Ranking nanobody variants against a peptidase M15A domain protein

The starting design was a nanobody (VHH) against a peptidase M15A C-terminal domain-containing protein. All structures and effects on binding were computed rather than measured, and may be mistaken.

Target sequence: MSQDPRAIQLTTNFKLSEFLHGDDAIPAPWILDNIYRLANRLQVIRDLLGKPIIINSGYRSKAHNLAVGGASHSQHLNGMAADIVVSGMPAKAVQEFLRHWSGGMGCYQHYTHLDIRPTPVRWS

Starting nanobody: QLQLVESGGGLVQAGGSLRLSCTASGSTEDMGWFRQGPGKEREFVAYISLKSGNAYYADSVKGRFTISRDNAKNTLYLQMNSLKSEDTAVYYCAANRDGSTENYVWGKGTRVTVSS

Structure prediction before any mutation:
């Protein structure tokens, strides 16, 4: 539906709305470019695993990031990060499978943070 | 070039067991099993890291399937117990040499049919 920008199909399995929170100011074009790049990286993983990837948190506005206690330099602010769960897979399996991920990866018990920063960073 | 050859598939009654094998023609970093059931897309089943030795399973097979590897034979195994009709699928071995998602190599698959 060309009239609803949130329904834009970014990749085979990911729509723009899955990366946005709440009621939906459309982010600036450079943030949308980042979301598109992230979605393409997630699509490769989705195709490989054959399991739905659920995005629990994607782009965060400054207000949203503050409200959830996010870091002031969070990659979520730039549309570069997603907190994901892979349906039917434990978070540890996802984290081990993706241990060579080229950007940032936060390794949590029940979900995984992935971002597309230019150098690998790991935390838990 | 890396090649993977699966074997061990067949017809089995529900509740039964099968053991799948996958022999790799060269070194691998990670190996795993995936499957594609009728009318479904290919999905993750089990994965083992050569580096850590840790094994991981999809929730649907946890407790029933066991992945293991014989490094001397460069062979990956999947022991499938308590088989159900929903386990009917073509099972694929997959591996990579360098951890890159772009360099995954796939076997041709071995068919498992679970009859009730």
């Amino acid at each position: 539906m060309s009239q609803d920008p949130r329904a834009i199909q970014l990749t085979t399995n990911f729509k723009l709305s899955e990366f946005l929170h709440g009621d939906d100011a459309i982010p600036a074009p450079w943030i949308l470019d980042n979301i598109y790049r992230l979605a393409n990286r997630l699509q490769v993983i989705r195709d490989l695993l054959g399991k739905p990837i659920i995005i629990n948190s994607g782009y965060r506005s400054k207000a949203h990031n503050l409200a959830v206690g996010g870091a002031s330099h969070s990659q979520h602010l730039n549309g570069m990060a997603a907190d994901i769960v892979v349906s039917g897979m434990p978070a540890k399996a996802v984290q081990e499978f993706l241990r060579h991920w080229s950007g940032g990866m936060g390794c949590y018990q029940h979900y995984t943070h992935l971002d597309i920063r230019p150098t690998p960073v790991r935390w838990s | 070039q890396l090649q993977l050859v699966e074997s061990g598939g067949g017809l089995v009654q529900a509740g039964g067991s099968l053991r799948l094998s996958c022999t790799a023609s060269g070194s691998t970093e990670d190996m795993g099993w995936f499957r594609q059931g009728p009318g479904k897309e290919r999905e993750f089943v089990a994965y083992i890291s050569l580096k850590s030795g840790n094994a991981y399973y999809a929730d649907s097979v946890k407790g029933r399937f066991t992945i293991s590897r014989d490094n001397a034979k460069n062979t990956l195994y999947l022991q499938m117990n308590s088989l159900k009709s929903e386990d009917t699928a073509v099972y694929y071995c997959a591996a990579n040499r360098d951890g890159s998602t772009e360099n995954y190599v796939w076997g041709k698959g071995t068919r498992v049919t679970v009859s009730s």

Numbering ran sequentially along each chain, without an antibody scheme. The nanobody lay across two target helices and their adjoining loops. Binder Phe44 made a backbone hydrogen bond with target Leu49, while binder Tyr47 and Tyr104 covered target Phe97. On one side, binder Glu41 and Glu43 formed salt bridges with target Arg46 and Lys51. On the other, binder Glu29 and Asp30 paired with target Arg99, and binder Ser49 and Ser52 hydrogen-bonded to target Glu96. Each trial mutated the incumbent, the best nanobody so far.

Trial 1 made D30E, and predicted affinity decreased sharply. Binder Asp30 had formed a salt bridge with target Arg99, but the variant could not be placed reliably. Glutamate kept the charge and added a methylene, suggesting that reach mattered as well as charge.

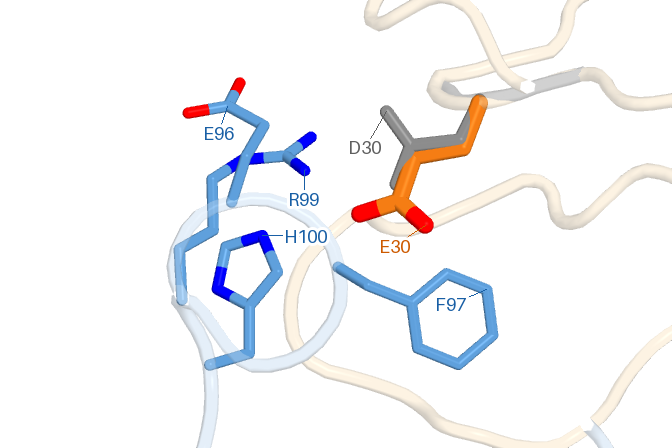
D30E laid onto the earlier pose near target Glu96, Phe97, Arg99 and His100, with the old side chain gray, the new one orange and target residues blue. Dashes in these pictures mark polar contacts in a single prediction; the text goes by what most predictions agree on, which may be fewer bonds.

Trial 2 combined S49Q and S52G, which decreased predicted affinity. Both serines had hydrogen-bonded to target Glu96, and no dependable pose emerged without them. Glutamine may have been too long, and glycine had no hydroxyl to offer, but their effects were not separated.

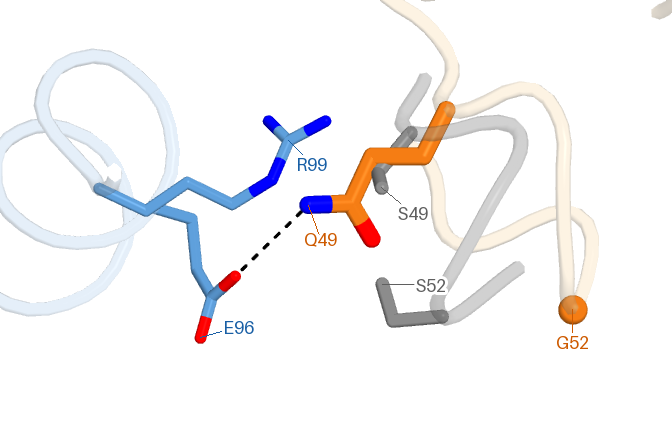
S49Q and S52G beside target Glu96 and Arg99.

With Y56V in trial 3, predicted affinity increased, and the variant became the incumbent. Tyrosine had rested on target Lys92, Ala93 and Glu96, and valine kept the latter two. Binder Phe44 gained target Phe97, binder Asn54 met target Glu96, and binder Ser49 moved its hydrogen bond to target Arg99, although binder Tyr104 lost target Phe97. The smaller side chain perhaps let its neighbours settle against the helix.

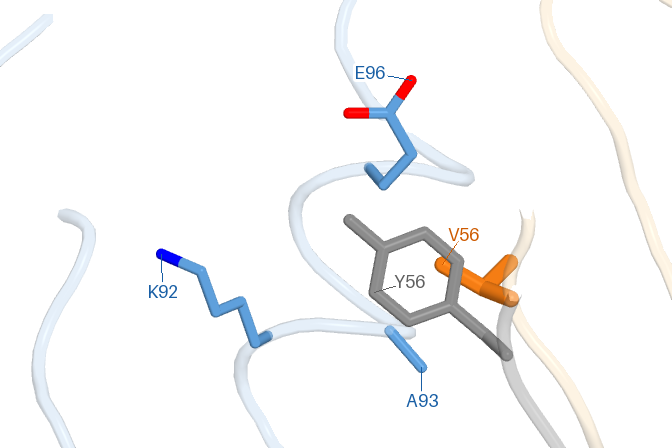
Y56V beside target Lys92, Ala93 and Glu96.

Trial 4 introduced K51D into the binder and increased predicted affinity. The lysine had made no lasting contact, whereas aspartate formed a salt bridge with target Arg99. Binder Ser49 also recovered its hydrogen bond to target Glu96. Swapping a positive charge for a negative one beside an arginine plausibly explained the gain, and Asp51 was carried forward.

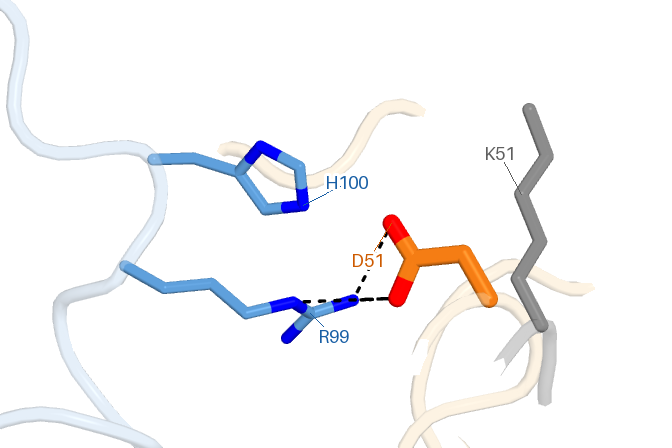
K51D beside target Arg99 and His100.

G99A, in trial 5, brought a large decrease in predicted affinity and was dropped. Binder Gly99 had only grazed target His100, while alanine packed against it. That added contact did not explain the loss; the binder loop may have needed glycine's backbone freedom.

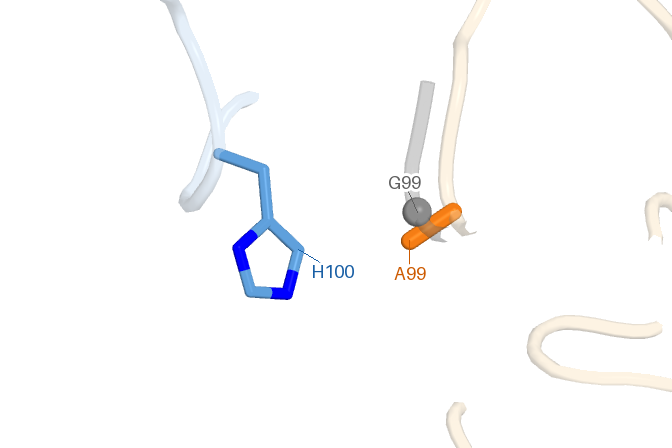
G99A beside target His100.

Trial 6 tested T101I, and predicted affinity increased. In the incumbent, threonine only brushed target Val44, Leu48 and Leu98. Isoleucine packed against target Val44, Ile45 and Trp101, and binder Ser49 gained packing with target Arg99. A larger, nonpolar side chain probably suited this hydrophobic patch better than one bearing a hydroxyl. Ile101 was kept.

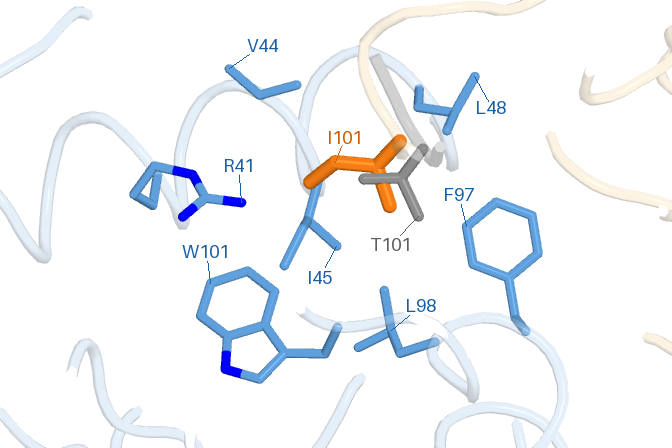
T101I among target Arg41, Val44, Ile45, Leu48, Phe97, Leu98 and Trp101.

In trial 7, D51Y decreased predicted affinity steeply. Tyrosine lay against target Arg99 but gave up aspartate's salt bridge. Binder Glu29 picked up bonds to target Arg99 and His100, while binder Glu41 and Phe44 lost some packing. The ring appeared to be a poor substitute for the charge, and Asp51 stayed.

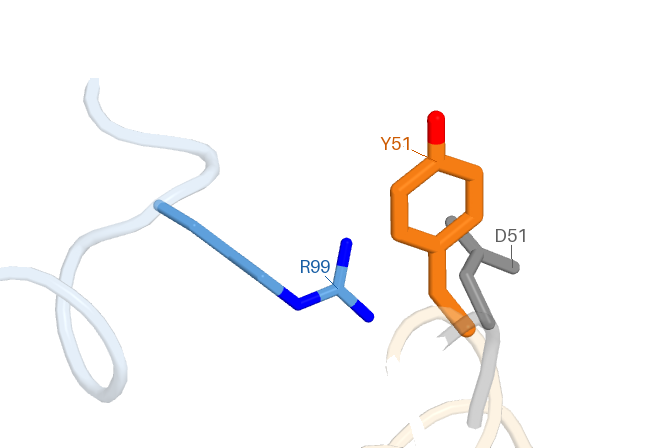
D51Y beside target Arg99.

Trial 8 paired E29Y with Y104F; predicted affinity increased, and both entered the incumbent. Binder Glu29 had been making only slight contact with target His100, and tyrosine packed against it. Binder Phe104 touched target Leu48 and Phe97, as tyrosine had by then. Binder Ile101 shifted from target Val44 and Trp101 to Phe97 and Leu98, and binder Asp59 gained target Met89. Either the new ring contact or the removal of a hydroxyl from a nonpolar site could have helped.

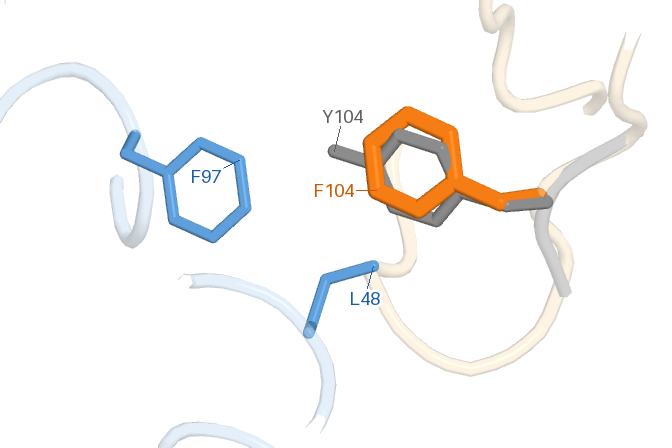
Y104F beside target Leu48 and Phe97.

D51Y and V56Y together, in trial 9, decreased predicted affinity. Binder position 51 again traded its salt bridge with target Arg99 for packing. Binder Tyr56 reached target Lys92, while binder Asn54 lost target Glu96. The decrease was milder than for D51Y alone, possibly because binder Tyr47 gained a hydrogen bond to the backbone of target Ala93, though the incumbents also differed.

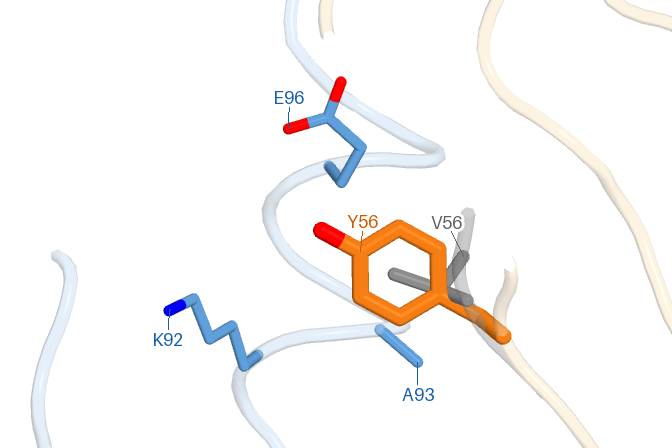
V56Y beside target Lys92, Ala93 and Glu96.

Trial 10 made D98E, and predicted affinity decreased. Neither acid at this binder position touched the target consistently, so the contacts offered no explanation.

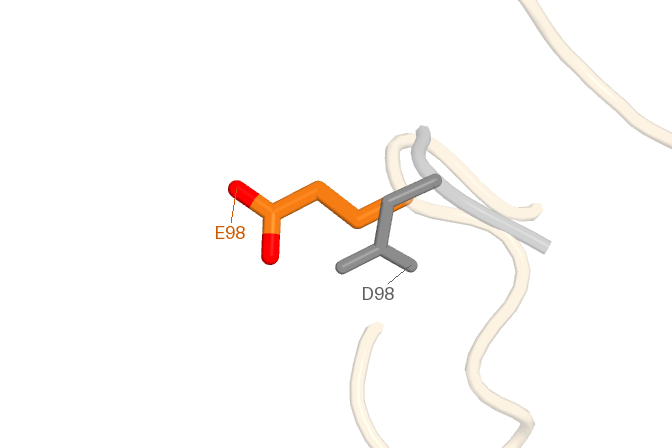
D98E, with no target residue close enough to be drawn.

After D30I in trial 11, predicted affinity decreased greatly. Isoleucine could not replace the salt bridge to target Arg99, and the variant's placement was uncertain. Together with D30E, this suggested that the position needed a side chain both short and acidic.

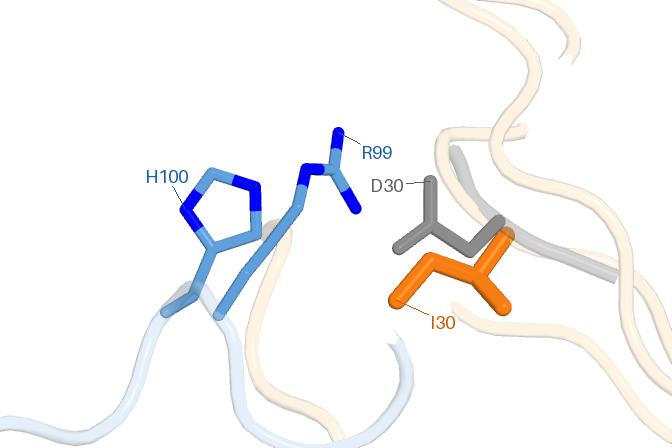
D30I laid onto the earlier pose near target Arg99 and His100.

Trial 12, Y47F, left predicted affinity essentially unchanged, and the incumbent stood. Phenylalanine kept the contact with target Phe97 and added one with target Glu96, to which binder Ser49 lost its hydrogen bond. The tyrosine hydroxyl seemed to contribute little overall.

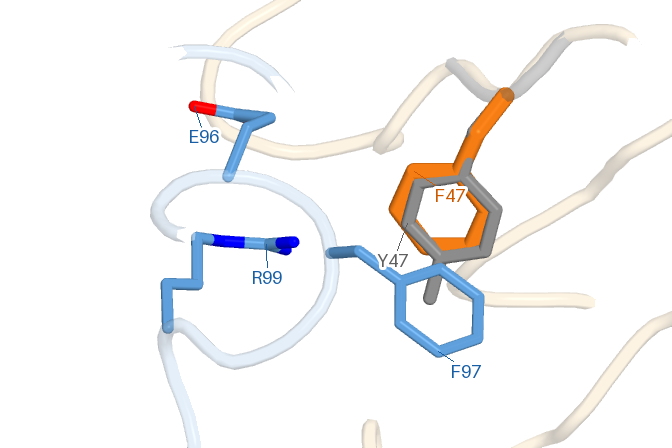
Y47F beside target Glu96, Phe97 and Arg99.

Trial 13 tried V56R and gave a large decrease in predicted affinity. Valine had sat against target Ala93 and Glu96, whereas arginine merely skimmed target Phe97 and formed no salt bridge with the glutamate. The long, charged side chain probably fitted poorly against the helix.

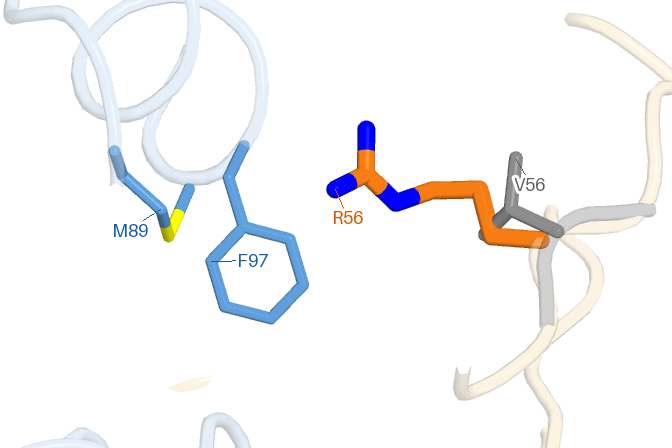
V56R near target Met89 and Phe97, with the old binder laid onto the new pose.

In trial 14, D51Y with F104H decreased predicted affinity sharply. No trustworthy pose was obtained. The pair removed an acid from beside target Arg99 and put a more polar ring where phenylalanine had covered target Leu48 and Phe97. Since D51Y had been very costly alone, histidine's share was unknown.

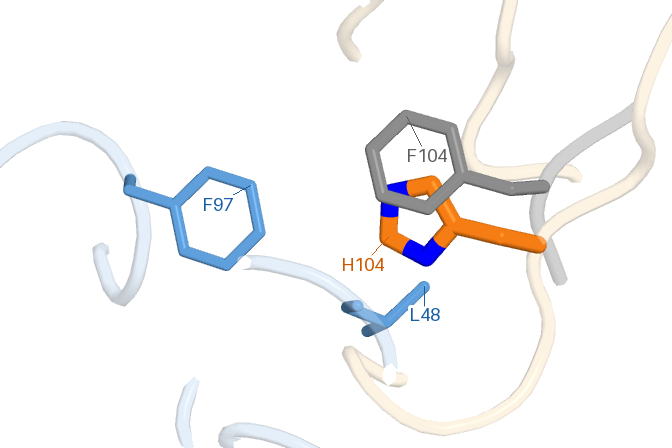
F104H beside target Leu48 and Phe97.

Trial 15 joined D30S to V56Y, and predicted affinity decreased by a wide margin. Serine lacked the charge to pair with target Arg99, tyrosine restored bulk near target Ala93 and Glu96, and the binding geometry was unresolved. The result resembled the other Asp30 replacements, although neither mutation was isolated here.

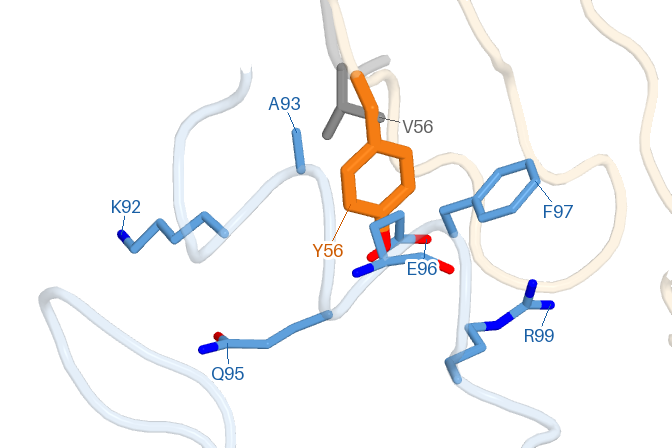
V56Y laid onto the earlier pose near target Lys92, Ala93, Gln95, Glu96, Phe97 and Arg99.

With Y29D and V56Y in trial 16, predicted affinity decreased. Binder position 29 exchanged packing on target His100 for a salt bridge with target Arg99. Binder Tyr56 again reached target Lys92, and as in trial 9, binder Asn54 and Asp59 lost their packing with target Glu96 and Met89. Another salt bridge apparently did not offset the combined changes.

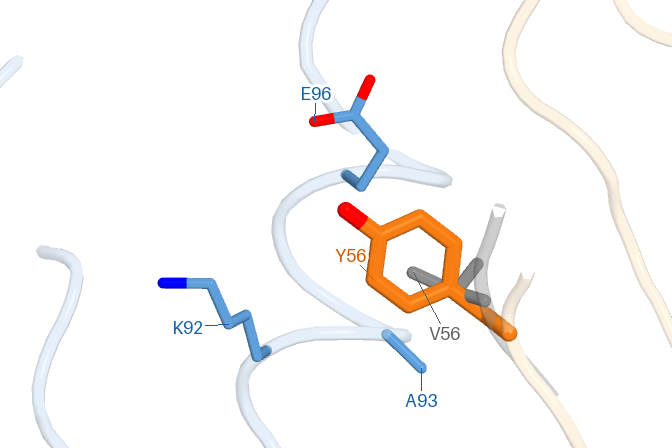
V56Y near target Lys92, Ala93 and Glu96.

Trial 17 combined Y47A and S49N, decreasing predicted affinity severely. Binder Tyr47 had covered target Phe97, and binder Ser49 had hydrogen-bonded to target Glu96 and Arg99. The variant had no well-defined pose. Losing the ring, enlarging the serine or both could have been responsible.

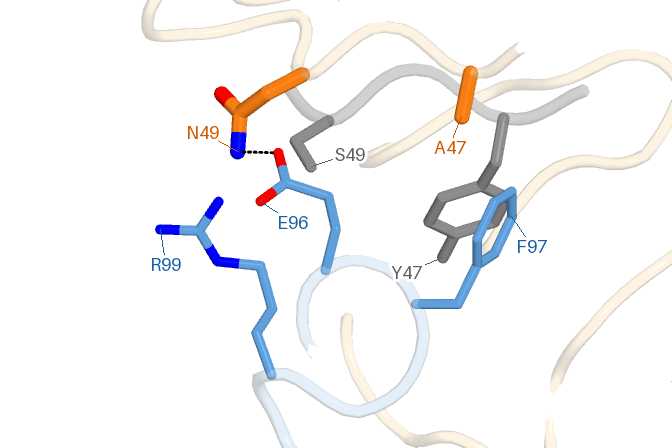
S49N and Y47A beside target Glu96, Phe97 and Arg99.

The incumbent from trial 8 ranked best overall. It carried E29Y, K51D, Y56V, T101I and Y104F, with a confidently modelled interface and a predicted affinity far above that of the start.

Final nanobody: QLQLVESGGGLVQAGGSLRLSCTASGSTYDMGWFRQGPGKEREFVAYISLDSGNAVYADSVKGRFTISRDNAKNTLYLQMNSLKSEDTAVYYCAANRDGSIENFVWGKGTRVTVSS

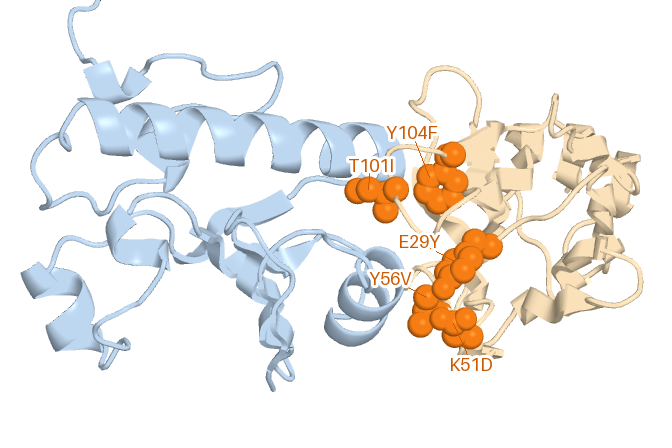
The whole final complex, with the target pale blue, the binder pale orange and side chains that differ from the start as orange spheres.

The predictions favored short acids at binder positions 30 and 51, both paired with target Arg99. Along the helix bearing target Ala93 and Glu96, they favored a compact valine at binder position 56 and retaining the serine pair at 49 and 52. The target's hydrophobic patch of Leu48, Phe97 and Leu98 suited binder Ile101 and aromatic rings at 47 and 104, with tyrosine and phenylalanine about equal at 47. Binder Tyr29, against target His100, was supported only jointly with Phe104. Binder Glu41, Glu43 and Glu102 supplied further salt bridges, and binder Phe44 and Asp59 made backbone hydrogen bonds, though none of these was varied.

In the binder, the predictions disfavored replacing Asp30, even with glutamate, as well as lysine or tyrosine at 51, tyrosine or arginine at 56, and even a small enlargement of Asp98 or Gly99.